Side-chain changes in a minibinder against an Alcaligenaceae outer membrane protein

The target was an outer membrane protein from Alcaligenaceae. The site lay mainly along one helix, a short helical turn and the adjoining strand, and the binder was a 79-residue minibinder. All structures and outcomes below are computed predictions, not measurements.

Target sequence: MINSWHFTSLRLLLASSTLLTGCVLNPGPGSLNMGPDGKPTSSFFGRTALSPSNWDKIAKSIEDSDRESLGVEVNRVHDGSLRVILPANSSFRSGKTNINRKMLPILDKIVTELKQSQNLRIKVVGHTDSQGDEINNQALSVQRASAVAHYLIKKGVKSVRIDIEGRGAIDPLMSNDTTYGRAVNRRIELYLYELR

Starting binder: SDAAAARLESILEQIADVFDHVDEEDGDFVLTPEQREKLQELTRQAEQVGAEHVIEDPELVQHAKNLYAIAQYVLAAAQ

In the starting model, binder Phe19, Phe29, Ile70, Tyr73 and Val74 surrounded target His150, while binder His63 and Asn66 hydrogen-bonded to the target segment from Ser159 to Ile164. Each mutant was made from and compared with the parent sequence, meaning the best design at that point.

1. E47T changed a glutamate in the binder's second helix that had no steady contact with the target. Predicted binding was essentially unchanged, and the parent sequence was kept. The binder shifted and Thr47 grazed target Asn3, probably too lightly to matter.

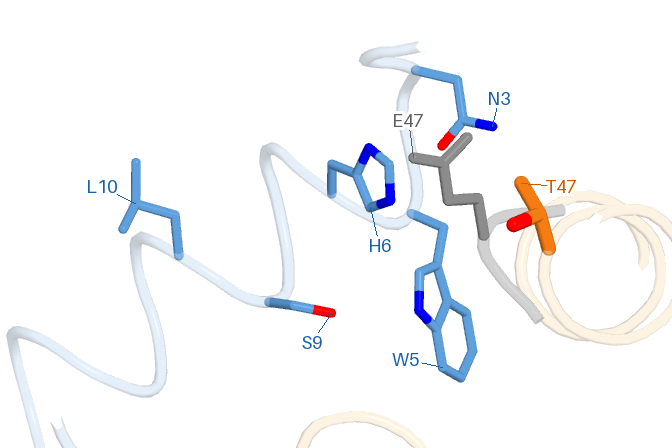
E47T, with the old side chain in gray, the new one in orange, and target Asn3, Trp5, His6, Ser9 and Leu10 in blue. The close-ups each come from a single predicted structure, whose polar contacts are dashed; the description keeps to bonds found in a majority of the models.

2. Y73Q replaced a third-helix tyrosine that lay against target Thr97, Ser146, Ala147 and His150. The modelled interaction became far weaker, and the change was discarded. The mutant could not be placed reliably on the target, so its contacts offered no explanation. A flexible amide may have been a poor substitute for a ring resting on His150.

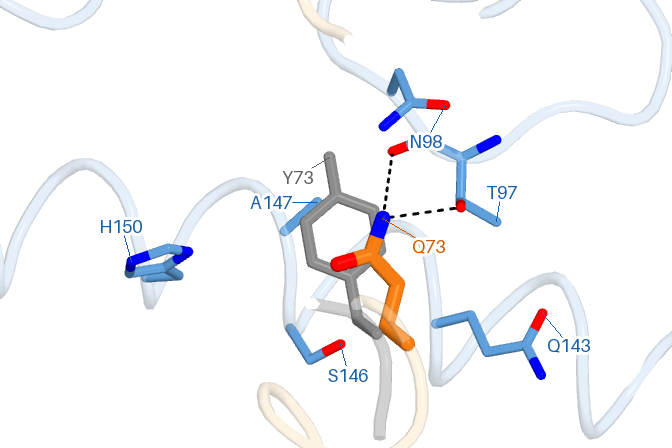
Y73Q, with target Thr97, Ser146, Ala147 and His150.

3. F29L exchanged a phenylalanine in the binder's second strand, in contact with target His150, for a smaller aliphatic residue. Predicted binding improved, and this mutant became the parent sequence. Leu29 still met His150, but the binder sat differently, suggesting that leucine preserved the nonpolar contact while allowing a better fit around the imidazole ring.

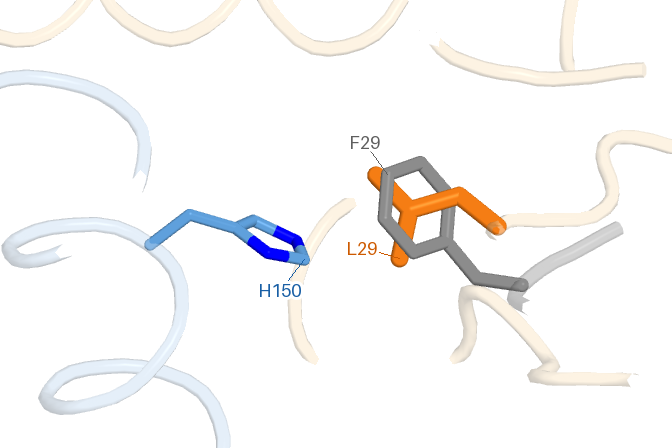
F29L, with target His150.

4. N66F replaced a third-helix asparagine that hydrogen-bonded to target Asp163 and to the backbone of Ile162 and Ile164, and also rested against Asp163 and Ile164. Predicted binding was greatly reduced, so Asn66 stayed. No dependable model of the complex emerged. An amide can both donate and accept hydrogen bonds along a strand edge, and the bulky phenyl ring probably failed because it could not replace them.

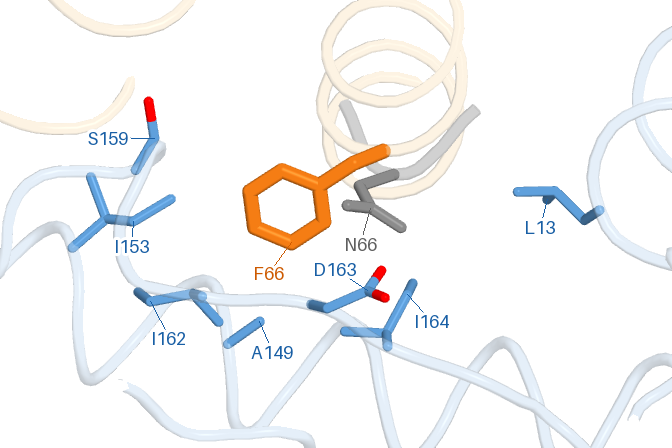
N66F, with target Ser159, Ile162, Asp163 and Ile164.

5. Y73F removed the hydroxyl from the binder ring that contacted target Thr97, Ser146, Ala147 and His150. The modelled interaction held at about the same strength, and tyrosine was retained. Phe73 met the same residues, implying that the hydroxyl contributed little.

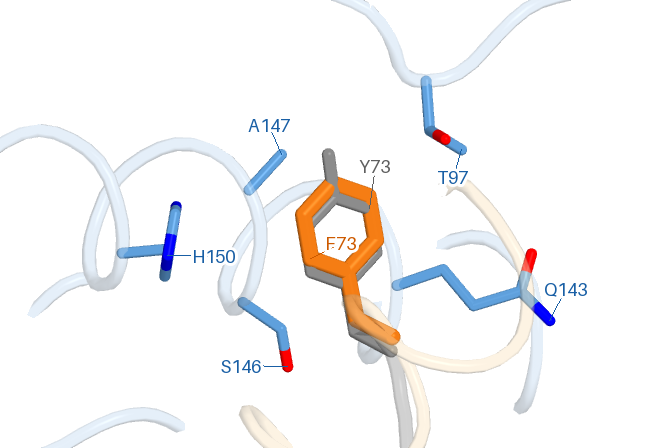
Y73F, with target Thr97, Gln143, Ser146, Ala147 and His150.

6. G27I added a side chain at a binder loop glycine that lightly touched target Asn98. The result was a far weaker modelled interaction, and the change was dropped. The binder moved, leaving Ile27 only brushing target Leu104. A hydrophobic, beta-branched residue may have distorted the loop, although the contacts alone did not account for so large a loss.

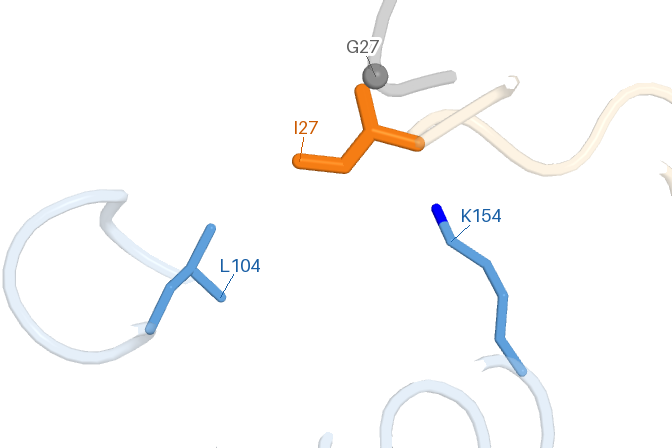
G27I, with the old binder laid onto the new pose and target Leu104 and Lys154 drawn.

7. K65L removed the charge from a third-helix position where lysine leaned on target Leu13. Predicted binding was about the same, and the parent sequence stood. Leu65 made only glancing contact with Leu13, so the more hydrophobic residue apparently added no useful packing.

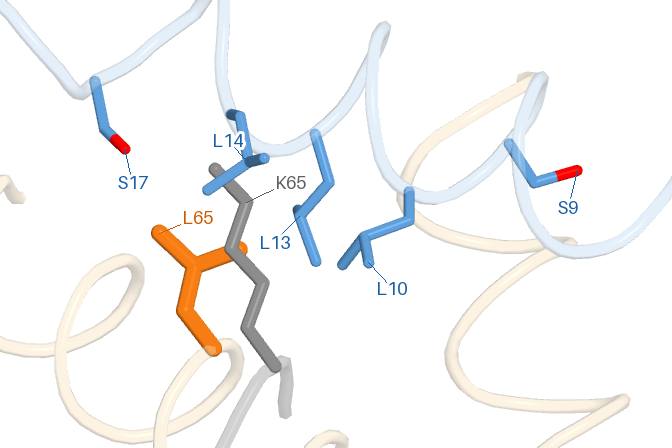
K65L, with target Ser9, Leu10, Leu13, Leu14 and Ser17.

8. D20A shortened and neutralized a first-helix aspartate that just reached target Ile153. The modelled interaction got stronger, and the change joined F29L in the parent sequence. Ala20 itself only grazed target Lys154, but binder Phe19 gained a backbone hydrogen bond to target His150, while binder Tyr73 lost its contact with that histidine. The benefit was probably indirect: alanine favors helices more than aspartate does and may have settled the neighboring backbone.

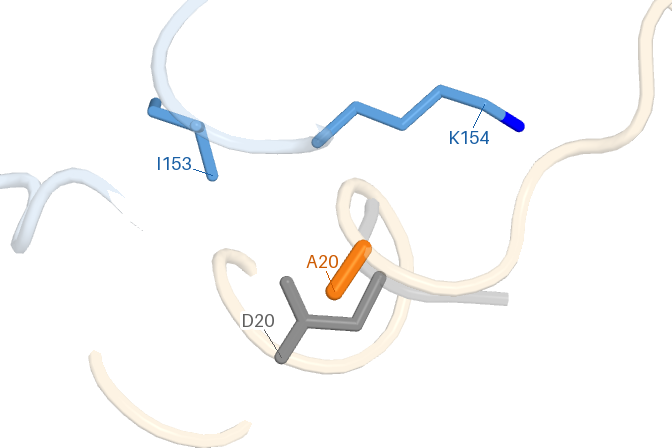
D20A, with target Ile153 and Lys154.

9. A46T altered a second-helix alanine with no consistent target partner. Predicted binding remained much as before, and the change was not carried forward. Thr46 brushed target Phe7, and the backbone hydrogen bond between binder Phe19 and target His150 disappeared. That this cost so little suggested the bond was not the whole explanation for the gain from D20A.

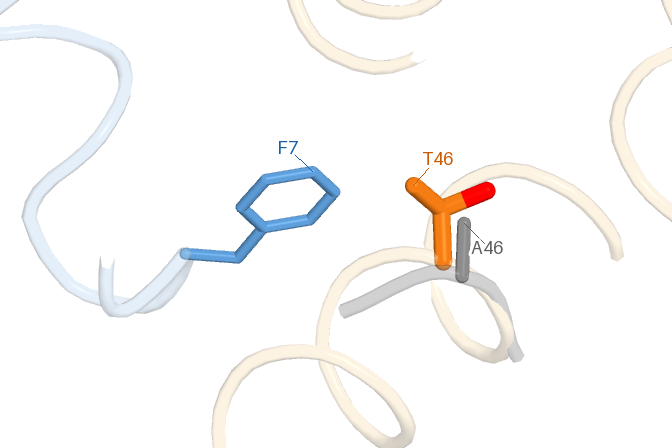
A46T, with the old binder laid onto the new pose and target Phe7 drawn.

10. G27Q put a long polar side chain on the loop glycine that skimmed target Asn98. The modelled interaction was effectively unchanged, so Gly27 remained. The binder shifted and Gln27 lay against target Arg101. Glycine was therefore not essential in this parent sequence, and glutamine may have suited the loop better than isoleucine because it is polar and unbranched near the backbone.

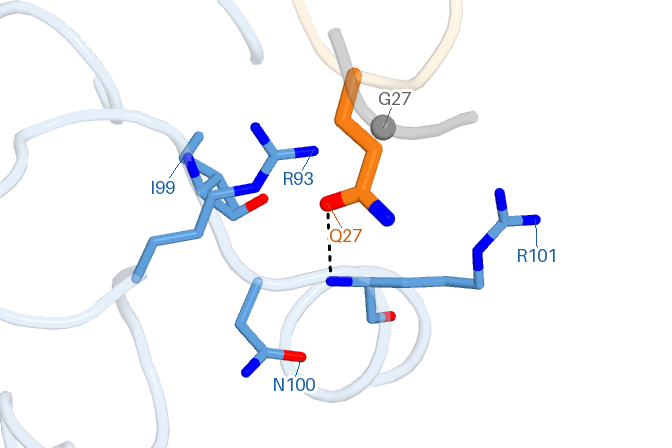
G27Q, with target Arg93, Ile99, Asn100 and Arg101.

11. G50Y introduced a large aromatic residue at a second-helix glycine that made no lasting target contact. Predicted binding stayed level, and the parent sequence was retained. Tyr50 rested on target Ser9, Leu10 and Leu13, suggesting that added contact with this N-terminal region was worth little.

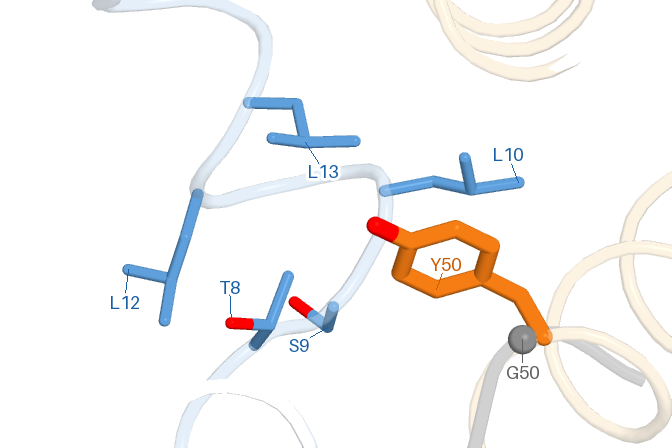
G50Y, with target Thr8, Ser9, Leu10, Leu12 and Leu13.

12. F19L replaced a first-helix phenylalanine that sat against target His150 and Ile153 and made a backbone hydrogen bond to His150. Predicted binding was improved, and the change entered the parent sequence alongside D20A and F29L. Leu19 kept all of these contacts, so they did not explain the gain. As at binder position 29, a smaller nonpolar side chain may have fitted more easily beside the histidine.

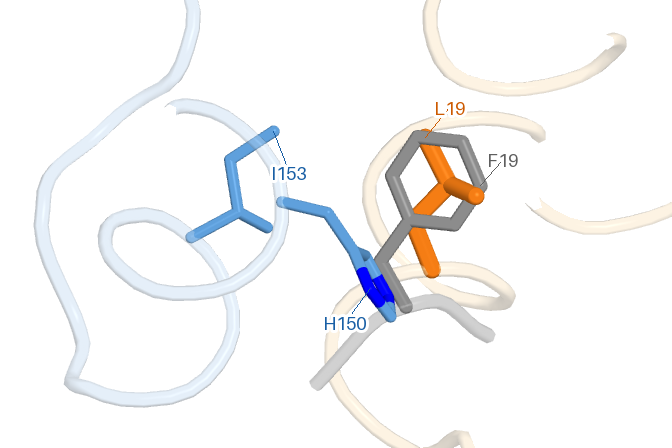
F19L, with target His150 and Ile153.

13. Y73S removed the ring of binder Tyr73, which now covered target Gln143, Ser146 and Ala147. The modelled interaction was about as strong as before, and Tyr73 was kept. The binder shifted, with Ser73 only skimming Gln143 and Ser146. The ring was thus dispensable here, perhaps because it no longer met target His150. Since Y73Q was made in a different parent sequence, the contrast could reflect either the substitute residue or its surroundings.

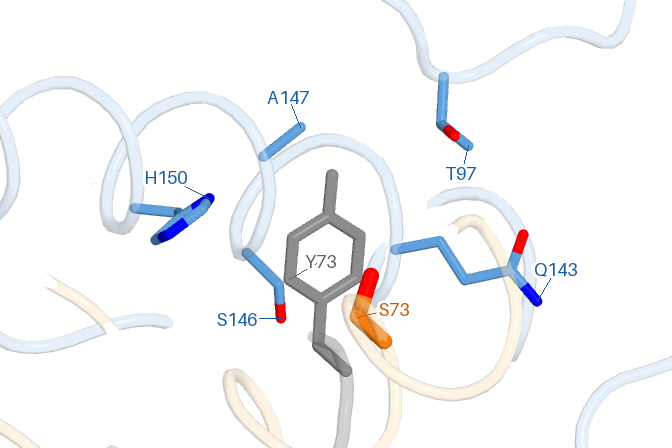
Y73S, with target Thr97, Gln143, Ser146, Ala147 and His150.

14. K65L was made again in the updated parent sequence, where the lysine lightly touched target Leu13 and Ser16. Predicted binding was once more essentially unchanged, and the lysine stayed. The binder moved and Leu65 met target Leu25, a nonpolar pairing that seemingly brought no net advantage.

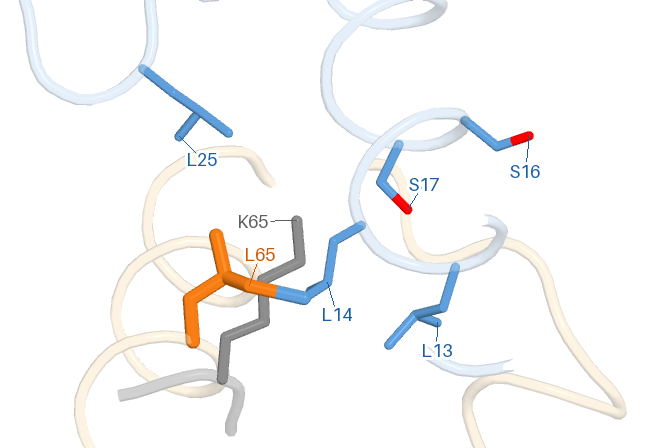
K65L, with target Leu13, Leu14, Ser16, Ser17 and Leu25.

15. D28N neutralized a second-strand aspartate in marginal contact with target Asn98. There was no clear difference in the modelled interaction, and the change was not adopted. Despite a shift of the binder, Asn28 kept the same faint contact, suggesting that this charge mattered little.

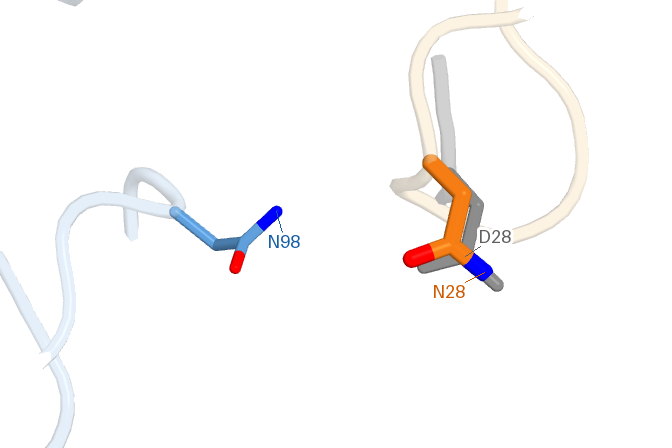
D28N, with target Asn98.

16. K65G removed the third-helix side chain that grazed target Leu13 and Ser16. This left predicted binding about the same and the parent sequence in place. The binder shifted and Gly65 had no stable target contact. Together with the leucine mutants, this indicated that the side chain at position 65 contributed little.

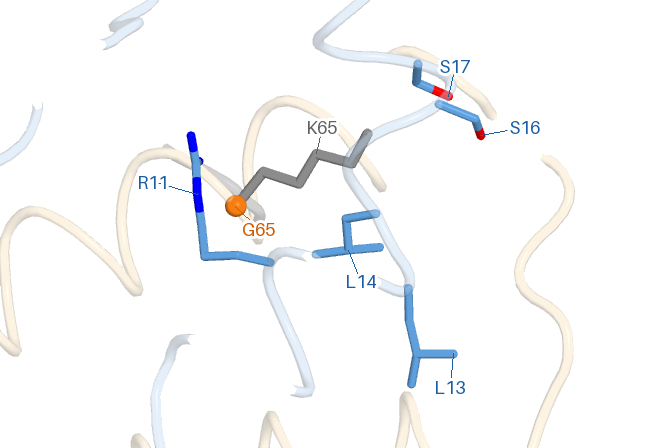
K65G, with target Arg11, Leu13, Leu14, Ser16 and Ser17.

The best-ranked variant was F19L+D20A+F29L. Its modelled interaction was far stronger than that of the starting binder, and its interface was predicted with confidence.

Final binder: SDAAAARLESILEQIADVLAHVDEEDGDLVLTPEQREKLQELTRQAEQVGAEHVIEDPELVQHAKNLYAIAQYVLAAAQ

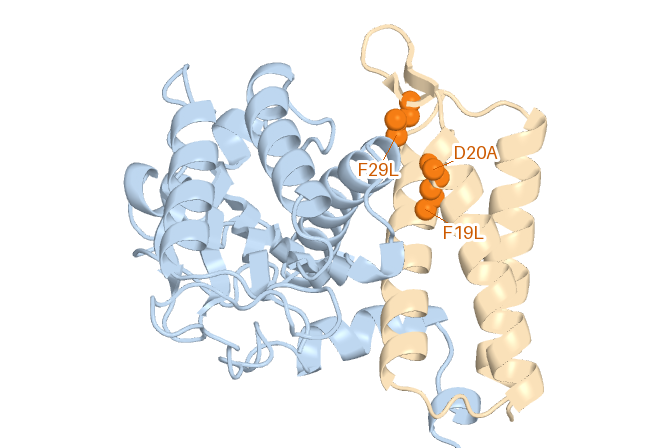
The final complex, with the target in pale blue, the binder in pale orange and the side chains of F19L+D20A+F29L as orange spheres.

Overall, the predictions favored a nonpolar cluster around target His150, formed by binder Leu19, Val22, Leu29, Ile70 and Val74. Leucine was preferred to phenylalanine at positions 19 and 29, and alanine to aspartate at position 20. Backbone hydrogen bonds linked binder Leu19 to target His150 and binder Val22 to target Lys154. The target strand called for polar partners, notably binder Asn66, whose small amide suited Ile162, Asp163 and Ile164. Nearby, binder Gln62 and His63 hydrogen-bonded to target Asp163 and Ser159, respectively, although these positions, like 22, 70 and 74, were not varied.

The predictions argued against phenylalanine at binder position 66, isoleucine at loop position 27 and, at least in the starting binder, glutamine at position 73, where phenylalanine and serine were tolerated in later parent sequences. Changes at positions 46, 47, 50 and 65, facing the target's N-terminal region, brought no predicted gain. The favored binder combined medium-sized aliphatic side chains around target His150 with intact hydrogen bonding to the neighboring strand.